Side-chain swaps in a minibinder against N-acetylmuramoyl-L-alanine amidase

Target, N-acetylmuramoyl-L-alanine amidase: MEIEQRILTTNPCYKSGRKIAVKGLMLHSVGCPQPSAEVFIKNYSNPASKVCVHAFIDANTGVVYQTLPWDHRGWHGGGSSNNTHIGIEMCEPSCIKYTGGAKFTCTDREKALVYVKKTYDSAVGLFAHLCKEFGLNPLADGVIVSHKEGHDRGIASGHADPDHLWNGLECGYTMTKFRQDVANTMNQL

Starting binder: DEDDDIFNETDEEMQLKREFKEELFKNGGKLVKDDYSPIELKVLRKINIMMVFPDLLEYLKKQ

Folding the sequences together gives this model.
Amino acid sequence: MEIEQRILTTNPCYKSGRKIAVKGLMLHSVGCPQPSAEVFIKNYSNPASKVCVHAFIDANTGVVYQTLPWDHRGWHGGGSSNNTHIGIEMCEPSCIKYTGGAKFTCTDREKALVYVKKTYDSAVGLFAHLCKEFGLNPLADGVIVSHKEGHDRGIASGHADPDHLWNGLECGYTMTKFRQDVANTMNQL
Amino acid sequence: DEDDDIFNETDEEMQLKREFKEELFKNGGKLVKDDYSPIELKVLRKINIMMVFPDLLEYLKKQ
Repeated sequence: MEIEQRILTTNPCYKSGRKIAVKGLMLHSVGCPQPSAEVFIKNYSNPASKVCVHAFIDANTGVVYQTLPWDHRGWHGGGSSNNTHIGIEMCEPSCIKYTGGAKFTCTDREKALVYVKKTYDSAVGLFAHLCKEFGLNPLADGVIVSHKEGHDRGIASGHADPDHLWNGLECGYTMTKFRQDVANTMNQL
Repeated sequence: DEDDDIFNETDEEMQLKREFKEELFKNGGKLVKDDYSPIELKVLRKINIMMVFPDLLEYLKKQ
């Protein structure tokens, strides 16, 4: 997995310089059928933008674009997870169409799976790297969570990502599998 | 830092947000109309907190 620096130096999260003691990592997906991280980064780079994640993962290429220093407080979880968790956004397939809430239809499942595999594999690699850097156990309770699991735990807003995407595509990815894949990858570092 | 109400959305607001994002990306950040309803404006303002499209920003300043 490749990490490129695209730090959002005009964003209030960066400019404030407010730090966190990193306790965990939260996995998000962007919630719309846009696979390009550059599209999000361009629009987040405007000085008026206030929301900030630590990285976007491009679904076309799997490249990780880091947008905030890892130990800065982001604005991504909609709750106390902003004080404890690094927030990582996976871009989504272009070939899905949301129909209400977390529901969507898919016009080309094989293409969607190619996108999802790229973001999944890069997220595993990134999370393994970050767990090693911050001394985190990827299998410990509450360390690696999705936005959905963060909501279930009372530390994030009521979003279903990325679990909704994986379940809706029936691709076999789960947060349980993800945490295990991170742990396995971390052991190879 | 619990003031994250931009992420608290009804299903209808969430769907509007997805549709507006898709439309803005498709149209290069240009709006398709000028008579958005109060609920549509609420959602567009939330988008503008996350991602700033210059034409949207200028439109919202005039509302």

Nothing here is measured in a lab: the structures and the effect of every swap are computed predictions.

1. Q: The starting binder is the first baseline. Its Lys21, in helix 1, grazes the target's Val30 and Cys32, and its Asn48, in helix 2, grazes target Ala48. What do Lys21→Met and Asn48→Glu do together?

A: They give a predicted loss and are dropped. Met21 packs against Cys32, while Glu48 still only brushes Ala48. Elsewhere, binder Val52 adds a backbone hydrogen bond to target Asn43, but binder Glu9 loses its bond to target His159. Neither swap can be blamed individually.

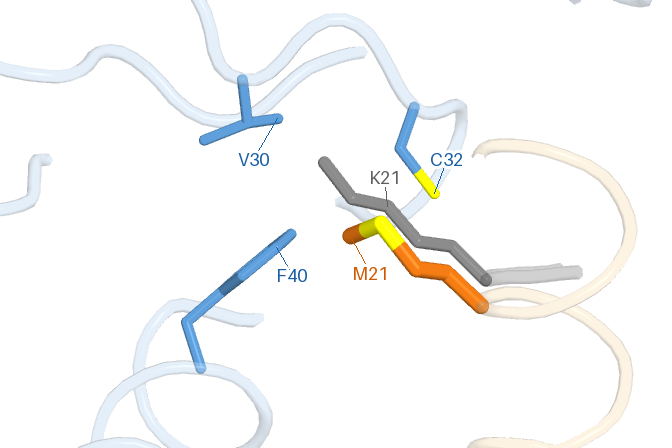
Lys21→Met near target Val30, Cys32 and Phe40, with the old side chain gray, the new one orange and target residues blue. In every panel, a dashed line is a polar contact in that particular model; the description keeps to bonds found in a majority of the models.

2. Q: Ile6, in the binder's N-terminal loop, rests against target Trp75. How does Ile6→Val fare?

A: The predicted loss is large, and the baseline stands. The variant has no reliable placement on the target. Valine is one carbon shorter, so it may cover the tryptophan ring too poorly to anchor the loop.

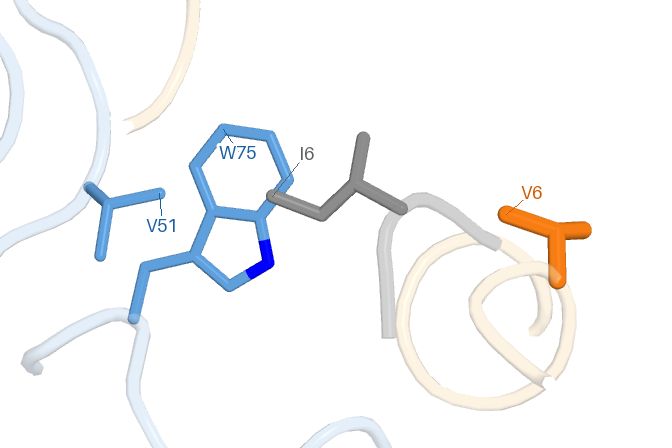
Ile6→Val, overlaid on the baseline's pose, beside target Val51 and Trp75.

3. Q: Binder Asp35 lies in the loop between the helices, without lasting target contact. What if Asp35→Asn accompanies Ile6→Val at the Trp75 contact?

A: This is a large predicted loss, and both are discarded. The binding arrangement is again uncertain. Ile6→Val does as much alone, so the result says little about Asn35.

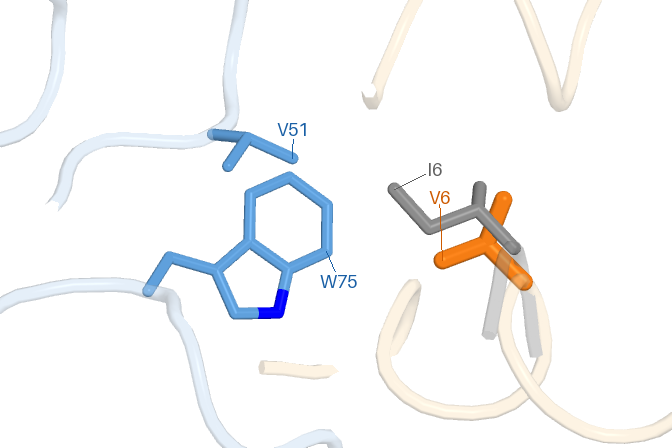
Ile6→Val with target Val51 and Trp75.

4. Q: Binder Asp1, at the N-terminus, forms salt bridges with target Arg18 and Arg73, and Ile6 leans on Trp75. The binder's own Arg18, in helix 1, hydrogen-bonds to the backbone of target Gly31 and Gly101 and packs against Gly31 and Tyr98. What follows from Asp1→Tyr, Ile6→Tyr and Arg18→Ala?

A: A large predicted loss rules out the set. No dependable complex emerges. Removing a negative charge, enlarging a packing residue and deleting arginine's hydrogen-bond donors could each contribute.

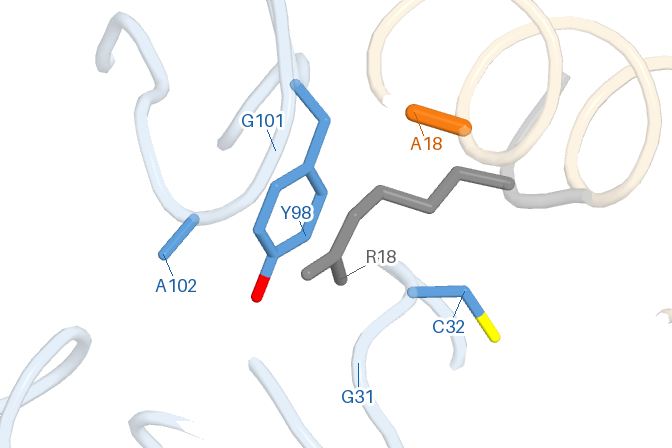
Arg18→Ala among target Gly31, Cys32, Tyr98, Gly101 and Ala102.

5. Q: Leu24, in binder helix 1, makes no consistent contact with the target. What is the effect of Leu24→Met?

A: The swap brings a large predicted loss and is not kept. The model cannot place the binder with confidence, and the contacts do not explain why.

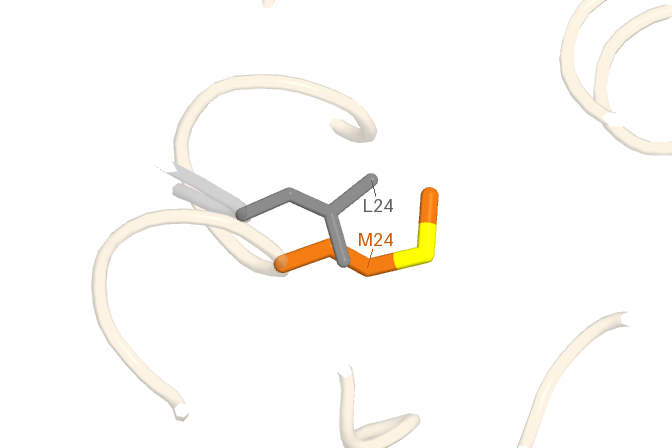
Leu24→Met, with no target residue near enough to draw.

6. Q: Binder Lys21 skims target Val30 and Cys32, while Leu24 and the loop residue Val32 have no stable target contacts. How do Lys21→Met, Leu24→Met and Val32→Pro combine?

A: They yield a predicted gain and become the baseline. Met21 packs against target Cys32, and binder Glu22 now meets target Pro33. Met24 and Pro32 stay off the interface. Uncharged methionine plausibly suits the cysteine, and proline may stiffen the loop, but no swap earns sole credit. Both methionines appear in earlier losses, so context evidently matters.

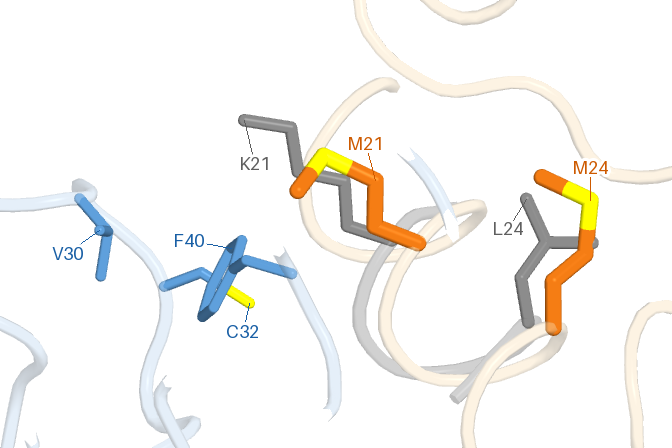
Lys21→Met and Leu24→Met, with target Val30, Cys32 and Phe40.

7. Q: Phe25, in binder helix 1, sits against target Cys32, Gln34, Val39 and Phe40. What happens with Phe25→Asp?

A: The baseline stays, as the predicted loss is large. No trustworthy pose remains. A short, charged side chain is probably a poor match for this mostly nonpolar patch.

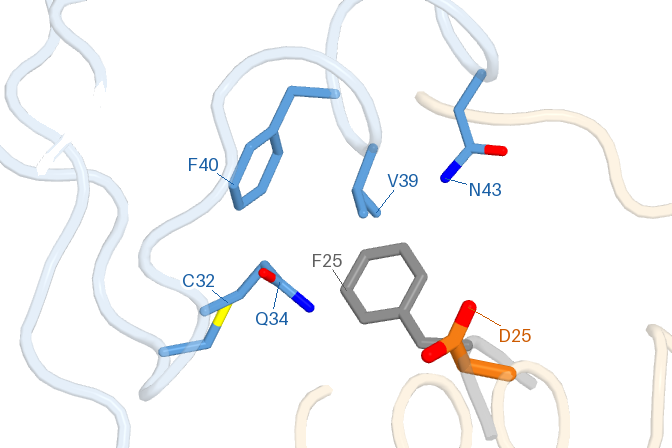
Phe25→Asp facing target Cys32, Gln34, Val39, Phe40 and Asn43.

8. Q: At the same patch, around target Val39 and Phe40, how does Phe25→Met compare with the baseline?

A: It too gives a large predicted loss and is dropped. Met25 reaches the same target residues as phenylalanine, so the list of contacts does not account for it. Together, the two swaps suggest that the broad, rigid aromatic ring matters beyond simply being hydrophobic.

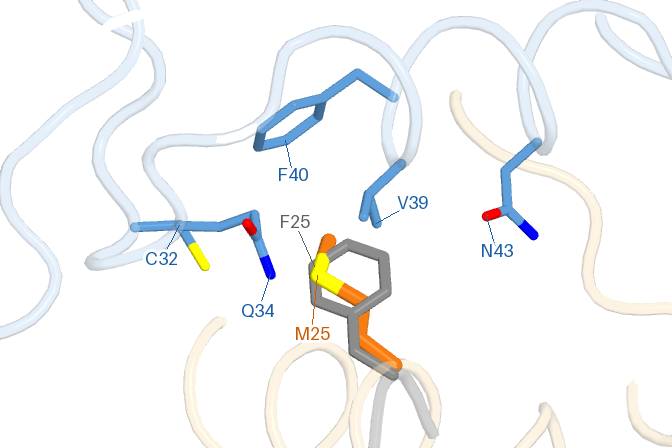
Phe25→Met facing target Cys32, Gln34, Val39, Phe40 and Asn43.

9. Q: Binder Glu2, in the N-terminal loop, has no regular partner. Gln15, in helix 1, hydrogen-bonds to the backbone of target Tyr98 and Gly100. Ile49, in helix 2, makes backbone hydrogen bonds with target Lys50 and Val51 and packs against Lys50 and Trp75. What comes of Glu2→Gln, Gln15→Asn and Ile49→Leu?

A: The result is a predicted loss, leaving the baseline unchanged. Gln2 just brushes Trp75. The shorter Asn15 still packs against Gly100 but bonds to the Gly101 backbone instead. Leu49 keeps its backbone bonds and Lys50 packing but leaves Trp75. Reduced reach at 15 or altered branching at 49 could be responsible.

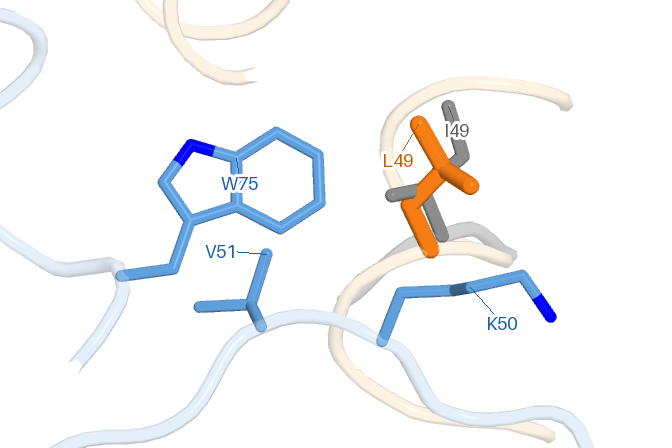
Ile49→Leu beside target Lys50, Val51 and Trp75.

10. Q: Asp3, in the binder's N-terminal loop, lightly touches target Trp75. What does Asp3→Glu do?

A: It produces a predicted gain and is carried forward. Glu3 forms a salt bridge with target Arg73, packs against Trp75 and hydrogen-bonds to it through the backbone, although binder Asp4 loses its bond to Trp75. The extra methylene probably brings the negative charge within reach of the arginine.

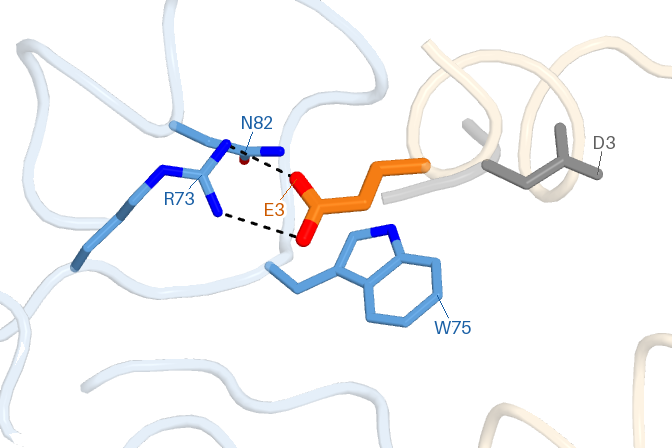
Asp3→Glu near target Arg73, Trp75 and Asn82.

11. Q: Binder Arg18 bonds to the backbone of target Gly31 and Gly101 and lies against Tyr98, while Ile49 packs against target Lys50 and Trp75. How do Arg18→Leu and Ile49→Met fare?

A: The pair is rejected with a large predicted loss. Its position on the target is unresolved. Leucine's side chain cannot donate hydrogen bonds, and flexible methionine may pack less well than isoleucine, but their effects cannot be separated.

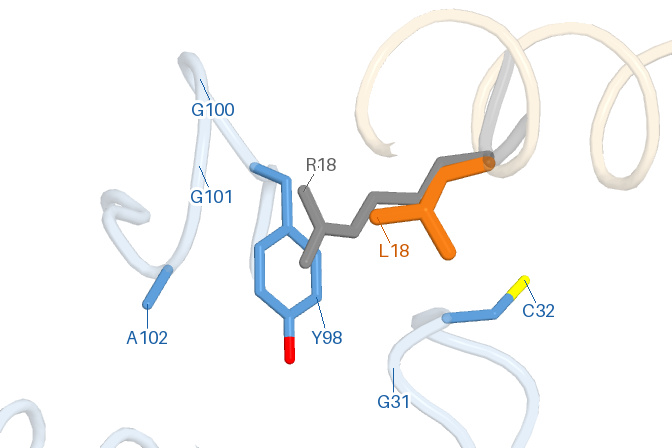
Arg18→Leu, overlaid on the baseline's pose, near target Gly31, Tyr98, Gly100 and Gly101.

12. Q: Asp35, in the binder's connecting loop, holds no steady target contact. What does Asp35→Asn do alone?

A: A predicted gain makes it the new baseline. Asn35 also has no lasting partner, so contacts offer no explanation. Removing a charge might affect the loop indirectly.

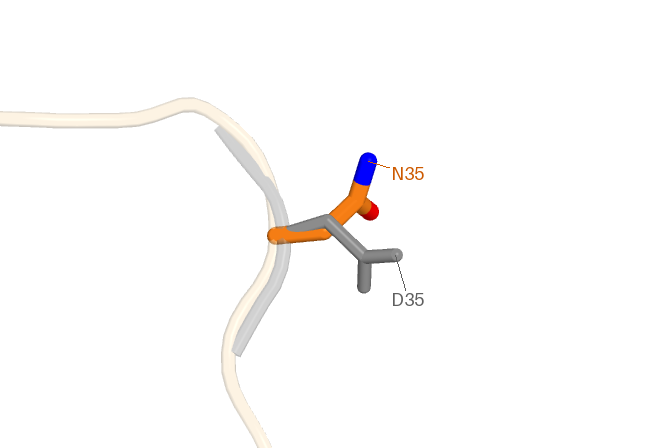
Asp35→Asn, with no target residue close enough to show.

13. Q: In the binder's N-terminal loop, Glu3 engages target Arg73 and Trp75, and Glu9 hydrogen-bonds to target His159. What is the outcome of Glu3→Asp with Glu9→Tyr?

A: Together they make a predicted gain, and both are kept. Asp3 only grazes Trp75, and Tyr9 has no consistent contact. However, binder Asp4 regains its bond to Trp75, Gln15 packs against target Thr99, and Val52 adds a backbone hydrogen bond to target Asn43. The interface may settle better overall. Since trial 10 favors glutamate at position 3, the return to aspartate cannot be assumed to help.

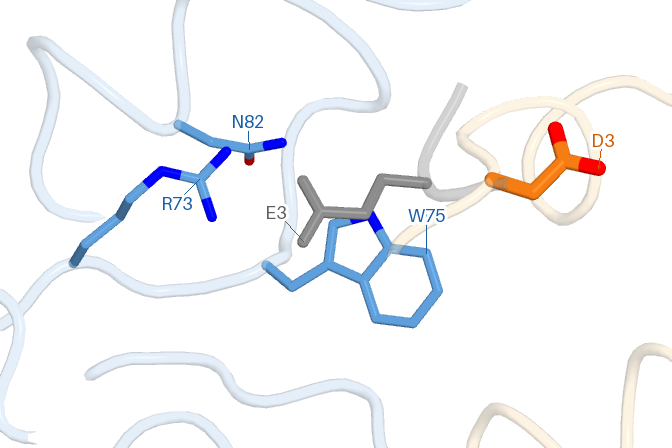
Glu3→Asp near target Arg73, Trp75 and Asn82.

14. Q: Binder Met51, in the loop after helix 2, nestles against target Phe40, Asn43 and Tyr44. What follows from Met51→Gly?

A: The predicted loss is large, so methionine stays. No convincing complex forms in the model. Glycine probably leaves the aromatic surface uncovered and loosens the loop.

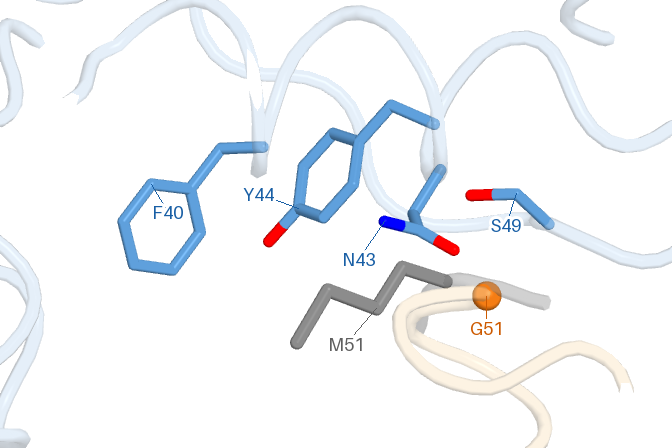
Met51→Gly beside target Phe40, Asn43, Tyr44 and Ser49.

15. Q: Phe7, in the binder's N-terminal loop, packs against target Val51, Trp75, His76 and Gly78, and its backbone bonds to His159. Met51 covers target Phe40, Asn43 and Tyr44. What do Phe7→Ser and Met51→Ser do?

A: They cause a large predicted loss and are discarded. The pose is again unreliable. Small, polar serine likely fills neither site, but because shrinking Met51 alone is already costly, Phe7's share is unknown.

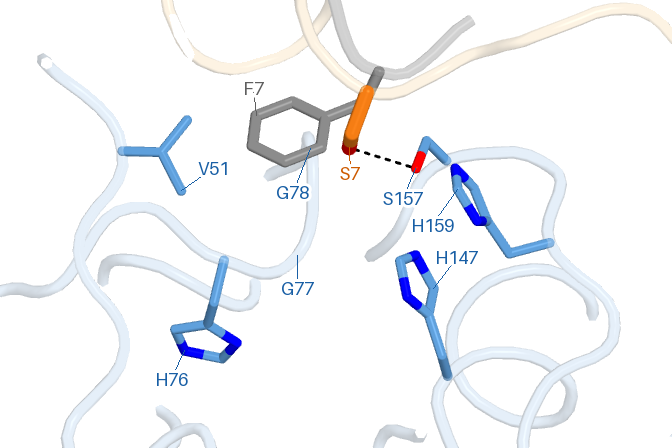
Phe7→Ser near target Val51, His76, Gly78 and His159.

The best design is the baseline from trial 13, a large predicted gain over the start. It carries Glu9→Tyr, Lys21→Met, Leu24→Met, Val32→Pro and Asp35→Asn.

Final binder: DEDDDIFNYTDEEMQLKREFMEEMFKNGGKLPKDNYSPIELKVLRKINIMMVFPDLLEYLKKQ

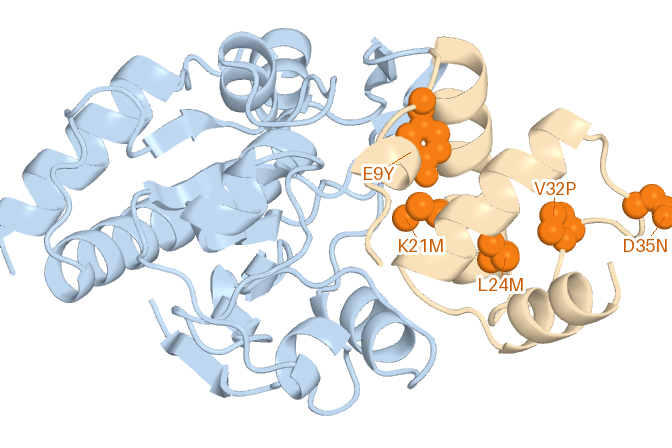
The final complex, with the target pale blue, the binder pale orange and side chains that differ from the start as orange spheres.

The predictions favor well-fitted hydrophobic anchors on the binder: aromatic Phe25 against target Val39 and Phe40, long Met51 against Phe40 and Tyr44, and Ile6 on Trp75. Single swaps support each of these. Phe7 and Ile49 near target Val51 and Trp75, and Met21 on Cys32, also pack in the best design, though none is tested alone.

Around these anchors, the modelled interface uses long hydrogen-bond donors, binder Gln15 and Arg18, to reach the target backbone at Gly31, Tyr98, Gly100 and Gly101. Backbone bonds from binder residues 49 to 52 hold the target's Asn43 and Ser49 to Val51. Acidic residues meet positive charges, with binder Glu2 at target Arg73 and Glu22 at Lys97.

The predictions argue against shrinking the anchors, putting a charge or a flexible chain in place of Phe25, or assuming that positions away from the interface can be changed freely.